Target, a YCII-related domain-containing protein from Aeromicrobium: MTTHYMILLPGGEDAWKQMTAEQREAAYQRHRDFAEQLTARGHEITGGAELEHSEHARVVRAEGDGHIVTQGPYTETTEQLSGFYLVASEDLDDLLDVCRLMAYDGGVAEVRRLLDEES

Starting nanobody, numbered sequentially along the chain: QVQLQESGGGVVGPGGSLRLACAFSGRTASVFYLAWFRQTPGEERDFVAAILWSSGTTSYGDFVEGRFTITRDNAKNTVNLQMNFLKPEDTADYYCAAREVFGYSGEYHYWGQGTQVTVSS

Here is the predicted structure of the unmutated complex.
Amino acid sequence: MTTHYMILLPGGEDAWKQMTAEQREAAYQRHRDFAEQLTARGHEITGGAELEHSEHARVVRAEGDGHIVTQGPYTETTEQLSGFYLVASEDLDDLLDVCRLMAYDGGVAEVRRLLDEES
Amino acid sequence: QVQLQESGGGVVGPGGSLRLACAFSGRTASVFYLAWFRQTPGEERDFVAAILWSSGTTSYGDFVEGRFTITRDNAKNTVNLQMNFLKPEDTADYYCAAREVFGYSGEYHYWGQGTQVTVSS
């Protein structure tokens, strides 16, 4: 019974900016370890990407009969999405256990089930 | 360990076509950008094309001018470069490369051995 999930990675962008090169490499190594563990334990990574810093986001809003485009995140919070994974899995409990690799000091993984025609 | 293996290079006349293939193994392709670069002796590598495996989103170097198409084959775990209307200046070693989606932007750390393309009259 395969279910599709999105794994959202919110985090502190100020903390990321202050990391040394060594700390950033360790964070990227954690991503490699996470991807390897997902695969090794029978979960299938079907997508994923790292996102640009939220300062480069574009927000489109309705304004009158037209629209306005602004730069920057929709909300100005300390935590913004840094990336995501798409994962197909038959065992949510095990998937959550692997996600512990992303839930280390200052890190968060939010797991959301994708709605599909069979849900 | 990531491994990349190119094939499909060869000799062709001007205006001809070639199809390069790159087999990707060792890790799941869905967390990688896969790309083609080319190089002539004594020059820097030129970006040819890239594809984000997960979405199929593509990009091309300016000199391609619509002549080349990068595609992926999920079943064979390969990335292909269809090269049409080849010119003598397309003569080069062509390299398949990969970088993780979570990693240093623009830095390709995994490289194949290359395959030679020669366009001659």

All structures and binding outcomes here are computed predictions, not measurements.

## Design 1: Y104M

Problem: The binder's Tyr104, in CDR3, rests against Tyr28 on a target helix. What does Y104M do?

Solution: By the model, this design is about as likely to bind as the start, which remains the running best. Met104 also lies against target Tyr28, so the contact apparently does not require an aromatic ring.

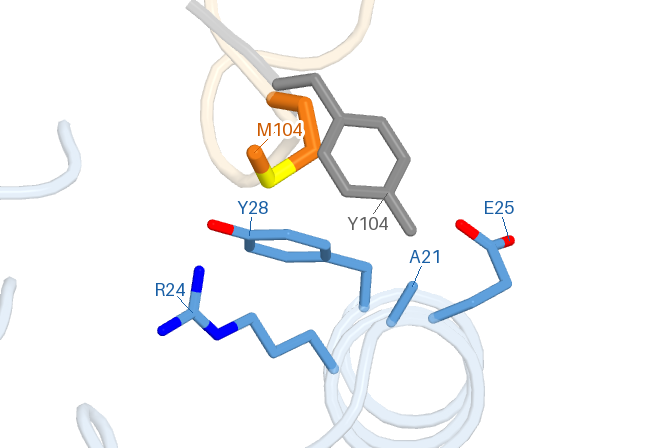
Y104M near target Glu25 and Tyr28, with the old side chain gray, the new one orange and target residues blue. These views use one predicted model apiece and draw its polar contacts as dashes; the text counts only contacts that most of the models share.

## Design 2: F102Q+G103L

Problem: In CDR3, Phe102 nestles among target Leu9, Tyr28, His31, Ala49, Glu50, Gly83 and Tyr85, while the Gly103 backbone hydrogen-bonds to target Glu50. How does F102Q+G103L fare?

Solution: The model finds it far less likely to bind and cannot place it reliably. Glutamine may suit the largely nonpolar pocket poorly, and leucine may crowd the loop, but the effects cannot be separated. Neither is kept.

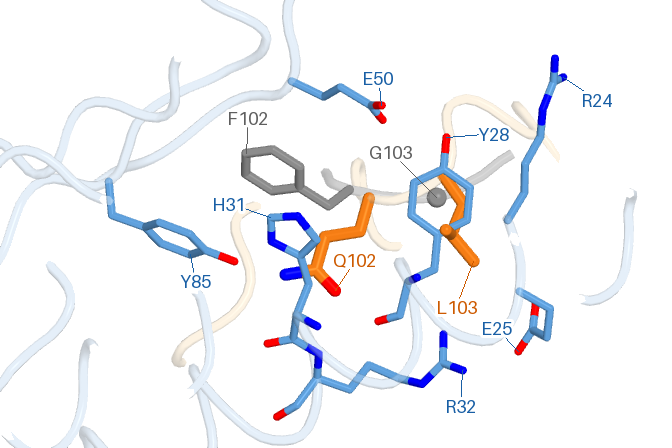
F102Q+G103L laid onto the earlier pose, near target Tyr28, His31, Glu50 and Tyr85.

## Design 3: S30G+V31I+S54D+E100D

Problem: In CDR1, Ser30 hydrogen-bonds to the backbone of target Ile45 and touches Ile45 and Thr46, while Val31 meets target Ile45 and Tyr85. Ser54 in CDR2 touches target Gly47, and Glu100 in CDR3 touches target Arg32. What follows from S30G+V31I+S54D+E100D?

Solution: Binding becomes far less likely, by the model, and the start stays. No dependable pose emerges, and with all three loops altered, no single substitution can take the blame.

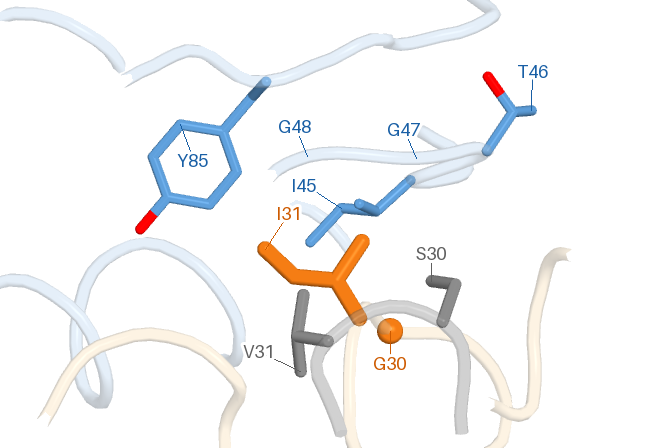
The S30G and V31I substitutions beside target Ile45, Thr46 and Tyr85.

## Design 4: S30G

Problem: S30G alone removes the CDR1 side chain that meets target Ile45 and Thr46 on a strand. What is the effect?

Solution: The design is less likely to bind, by the model, and is dropped. The binder shifts, leaving Gly30 grazing target Arg32 and Ala35. Its Val31 and Leu52 reach target Ala35 and Thr46, respectively, but Ser54 and Tyr104 lose their contacts, and Arg27 nears the like-charged target Arg32. Serine's hydrogen bond probably helps hold the starting pose.

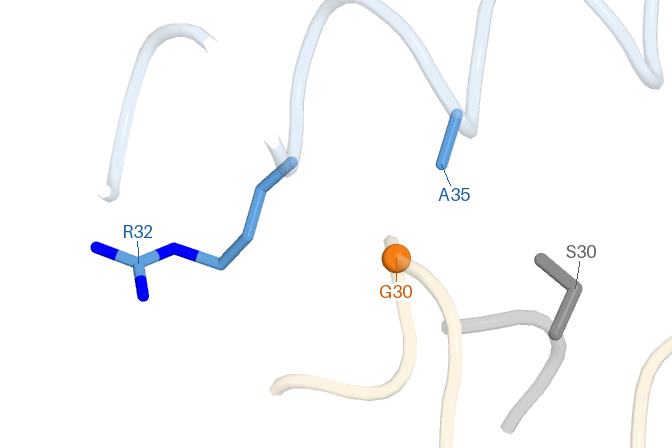
S30G near target Arg32 and Ala35, with the old binder laid onto the new pose.

## Design 5: S54K

Problem: Ser54 in CDR2 sits against Gly47 on a target strand. What happens with S54K?

Solution: The model rates this design less likely to bind, so serine stays. There is no trustworthy pose to explain why, though a long, charged lysine may fit poorly so close to the strand.

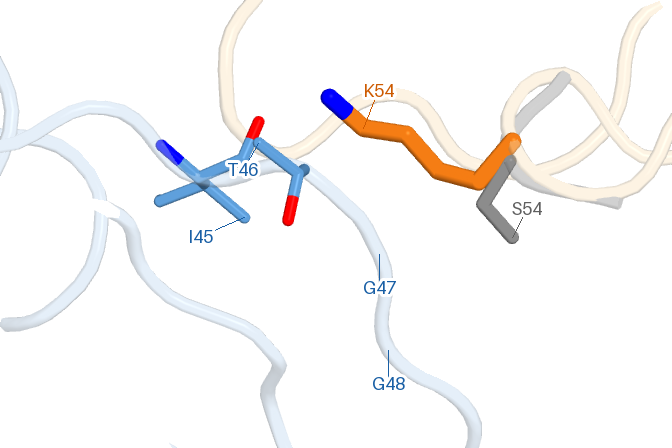
S54K laid onto the earlier pose, beside target Ile45 through Gly48.

## Design 6: R27A+Y104I

Problem: Arg27 in CDR1 only brushes target Arg32, Ala35 and Glu36, and Tyr104 leans on target Tyr28. How does R27A+Y104I compare?

Solution: It is less likely to bind than the start, by the model, and is set aside. Its placement is uncertain. Branched isoleucine may constrain CDR3 in a way methionine does not, or Arg27 may matter more than its faint contacts suggest.

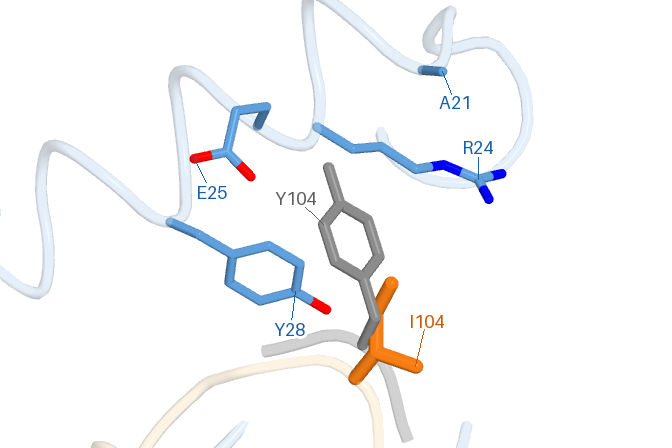
The Y104I substitution near target Glu25 and Tyr28.

## Design 7: Y33L+S54V+V101Y+Y104G

Problem: Tyr33 in CDR1 has no stable contact with the target. Ser54 touches target Gly47, while Val101 and Tyr104 in CDR3 touch target Ala49 and Tyr28, respectively. What comes of Y33L+S54V+V101Y+Y104G?

Solution: This design is more likely to bind, by the model, and becomes the running best. In a shifted pose, Tyr101 lies across target Ile45, Gly47, Gly48 and Tyr85 and forms a backbone-to-backbone hydrogen bond with target Glu50. The Gly104 backbone bonds to target Tyr28 and Glu50. Leu33 still makes no lasting contact, and Val54 only skims the strand.

CDR1 trades its hold on target Ile45 and Thr46 for the helix: Arg27 gains a hydrogen bond to target Gln29 and a salt bridge to target Asp33, and Ala29 meets target Ala35. A better-seated CDR3 plausibly explains the gain, but the credit belongs to the set.

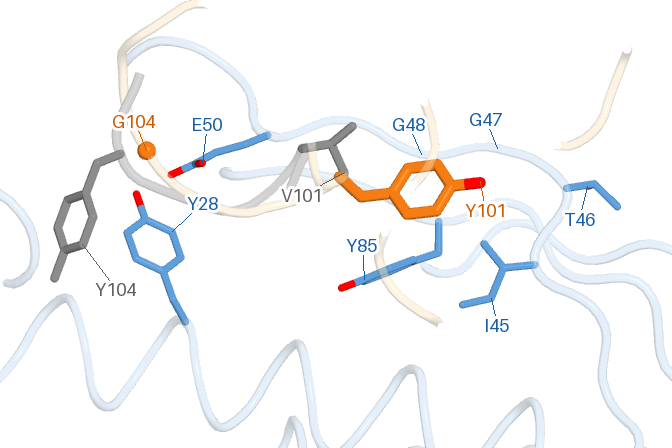
The V101Y and Y104G substitutions among target Tyr28, Ile45, Gly48, Glu50 and Tyr85.

## Design 8: H109R

Problem: His109 in CDR3 has no consistent partner on the target. Does H109R change anything?

Solution: By the model, the design is more likely to bind, making it the running best. Arg109 forms a salt bridge with target Glu25, although it also approaches the positive target Arg32. Elsewhere, Val54 settles on target Thr46, while Arg27 loses its bond to target Gln29 and Ala29 loses contact with target Glu36. The new charge pair, within reach of a long arginine, seems to outweigh these costs.

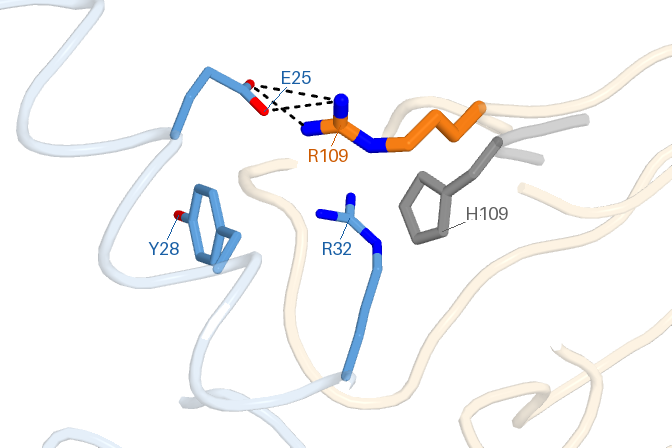
H109R with target Glu25, Tyr28 and Arg32.

## Design 9: F102Y

Problem: Phe102 occupies the pocket between the target's helix and strands. What does the extra hydroxyl of F102Y do?

Solution: It leaves the design less likely to bind, by the model, so phenylalanine stays. Tyr102 keeps most of the contacts, exchanges target Ala49 for Ser82, and hydrogen-bonds to the backbone of target Gly83. That bond may not repay the cost of burying a polar group in a snug space.

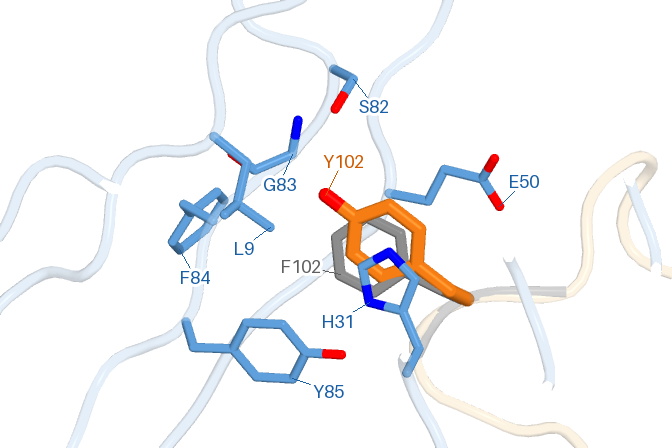
F102Y among target Leu9, His31, Ser82, Gly83 and Tyr85.

## Design 10: E100D

Problem: In the running best, Glu100 lies against target Arg32 and forms a salt bridge with it. E100D keeps the charge on a shorter side chain. What results?

Solution: The model judges the design far less likely to bind, with no reliable pose, and it is discarded. Aspartate may struggle to reach the arginine from the loop as it sits here.

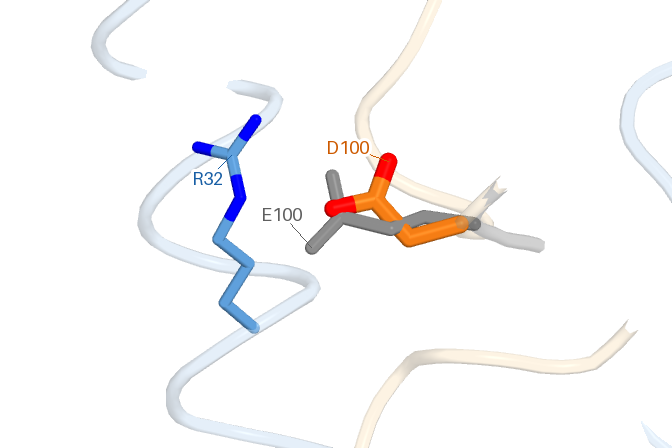
E100D laid onto the earlier pose, beside target Arg32.

## Design 11: Y101I

Problem: Tyr101 covers target Ile45, Gly47, Gly48 and Tyr85, and its backbone pairs with that of target Glu50. How does Y101I perform?

Solution: This design is far less likely to bind, by the model, and tyrosine is retained. Ile101 touches only target Gly48, the backbone bond disappears, and the binder's Ser30 leaves target Arg32. The glycine-rich strand surface appears to favor a broad, flat ring over a short, branched chain.

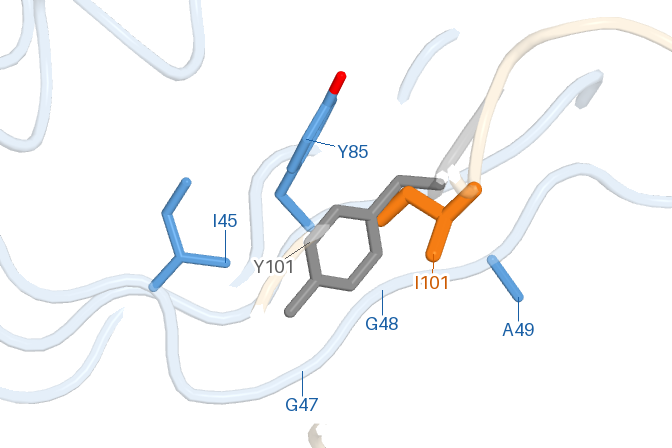
Y101I near target Ile45, Gly47, Gly48 and Tyr85.

## Design 12: E100S

Problem: E100S replaces the acidic CDR3 partner of target Arg32 with a small, neutral residue. What is the outcome?

Solution: By the model, binding is far less likely, and Glu100 stays. No pose is convincing. Serine cannot form the salt bridge, which probably matters, although Design 10 shows that charge alone is insufficient.

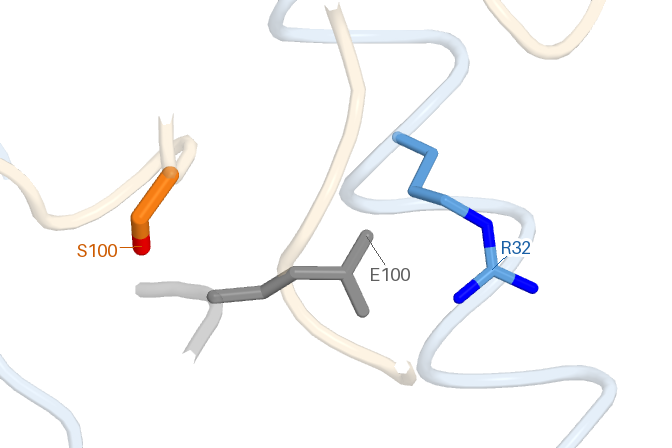
E100S beside target Arg32.

## Design 13: A29S

Problem: Ala29 in CDR1 rests on Ala35 of the target helix. What does A29S bring?

Solution: The likelihood of binding is essentially unchanged, by the model, and the running best keeps alanine. Ser29 preserves the contact and adds a hydrogen bond to target Thr39. That bond may merely replace one with water.

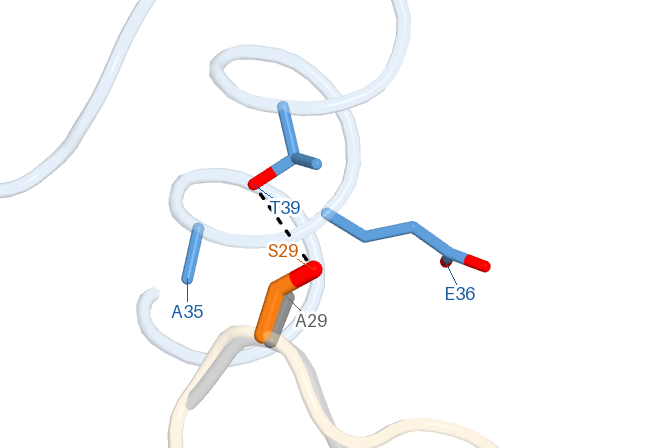
A29S near target Ala35, Glu36 and Thr39.

## Design 14: V54S+G104Y

Problem: Val54 touches target Thr46, and the Gly104 backbone hydrogen-bonds to target Tyr28 and Glu50. V54S+G104Y restores both starting residues. How does it fare?

Solution: The model makes it less likely to bind, so neither is carried forward. Ser54 still touches target Thr46 and bonds to its backbone, and Ala29 regains target Glu36. Tyr104 lies against target Tyr28 and keeps that backbone bond, but loses the one to target Glu50. This loss may be the cause, though position 54 could also contribute.

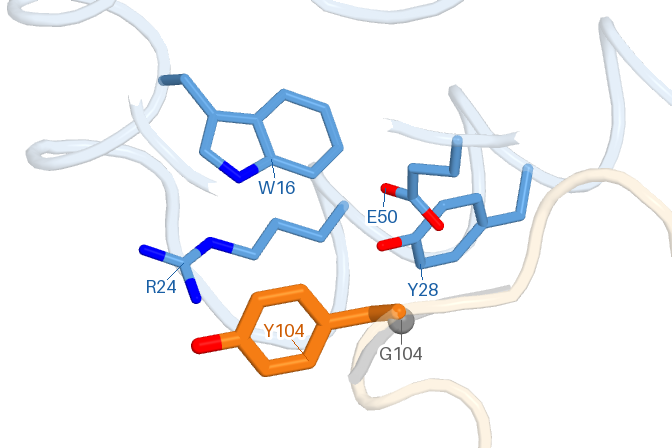
The G104Y substitution near target Trp16, Arg24, Tyr28 and Glu50.

## Design 15: F102E

Problem: The pocket around Phe102 includes target Leu9, Tyr28, His31, Glu50 and Tyr85. What happens with F102E?

Solution: The design is far less likely to bind, by the model, and is not kept. It has no credible pose. Glutamate would remove the ring and presumably bury a negative charge near target Glu50.

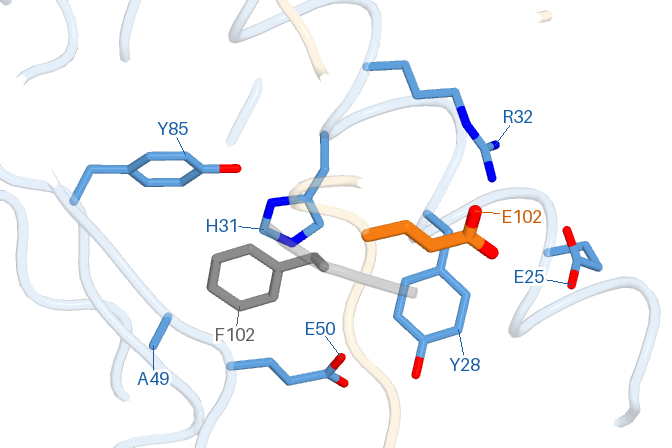
F102E laid onto the earlier pose, near target Tyr28, His31, Glu50 and Tyr85.

## Design 16: F32Q+E100D

Problem: The binder's Phe32, in CDR1, makes only glancing contact with target Gly48, and Glu100 forms its salt bridge with target Arg32. What does F32Q+E100D do?

Solution: By the model, this design is more likely to bind, and it becomes the running best. Gln32 hydrogen-bonds to the backbone of target Gly48, and Asp100 keeps both the contact and the salt bridge with target Arg32. The backbones of the binder's Thr28 and Ala29 now bond to target Glu36, which Ala29 also rests against.

Since E100D alone fares badly on the same background, Gln32 makes the difference, perhaps by seating the loops so that aspartate can reach. F32Q is not tested alone, so whether Asp100 adds anything is unknown.

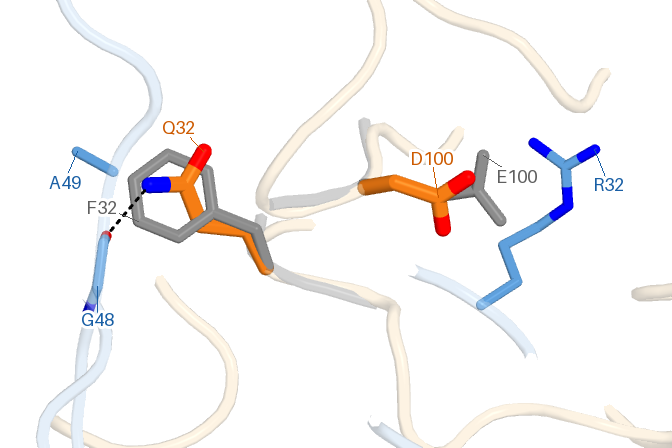
F32Q+E100D with target Arg32, Gly48 and Ala49.

## What the target wants

Design 16 is the best overall, carrying F32Q+Y33L+S54V+E100D+V101Y+Y104G+H109R. By the model, it is far more likely to bind than the start, with moderate confidence in its interface.

Final sequence: QVQLQESGGGVVGPGGSLRLACAFSGRTASVQLLAWFRQTPGEERDFVAAILWVSGTTSYGDFVEGRFTITRDNAKNTVNLQMNFLKPEDTADYYCAARDYFGGSGEYRYWGQGTQVTVSS

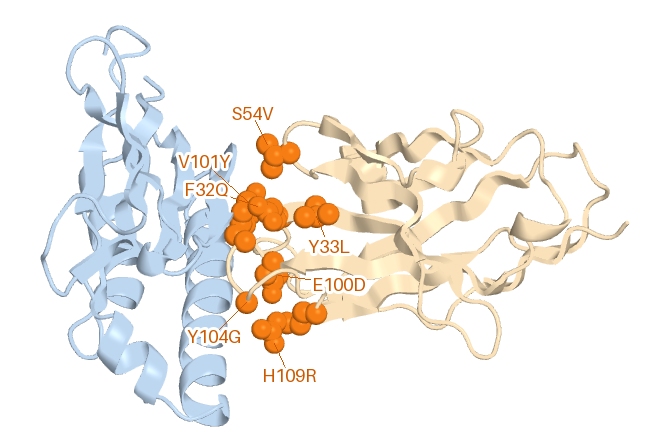
The final complex, with the target pale blue, the binder pale orange and side chains that differ from the start as orange spheres.

The predictions favor an interface carried by CDR3. Phe102 fills the pocket by target Leu9, Tyr28, His31 and Tyr85, and Tyr101 covers the strand around target Gly47 and Gly48. Glycines at binder positions 103 and 104 offer backbone hydrogen bonds to target Glu50, with Gly104 also bonding to target Tyr28.

Along the target helix, they favor complementary charges: Arg109 for target Glu25, Arg27 for target Asp33, and an acid at position 100 for target Arg32. Glutamate serves there alongside the binder's Phe32, while aspartate succeeds only with Gln32, which bonds to the target strand. Binder position 29 accepts alanine or serine, and compact Val54 fits against target Thr46.

The predictions disfavor a hydroxyl or negative charge at binder position 102, isoleucine at 101 and serine at 100, as well as glycine at 30 or lysine at 54 in the starting design. An added hydrogen bond does not by itself ensure better predicted binding.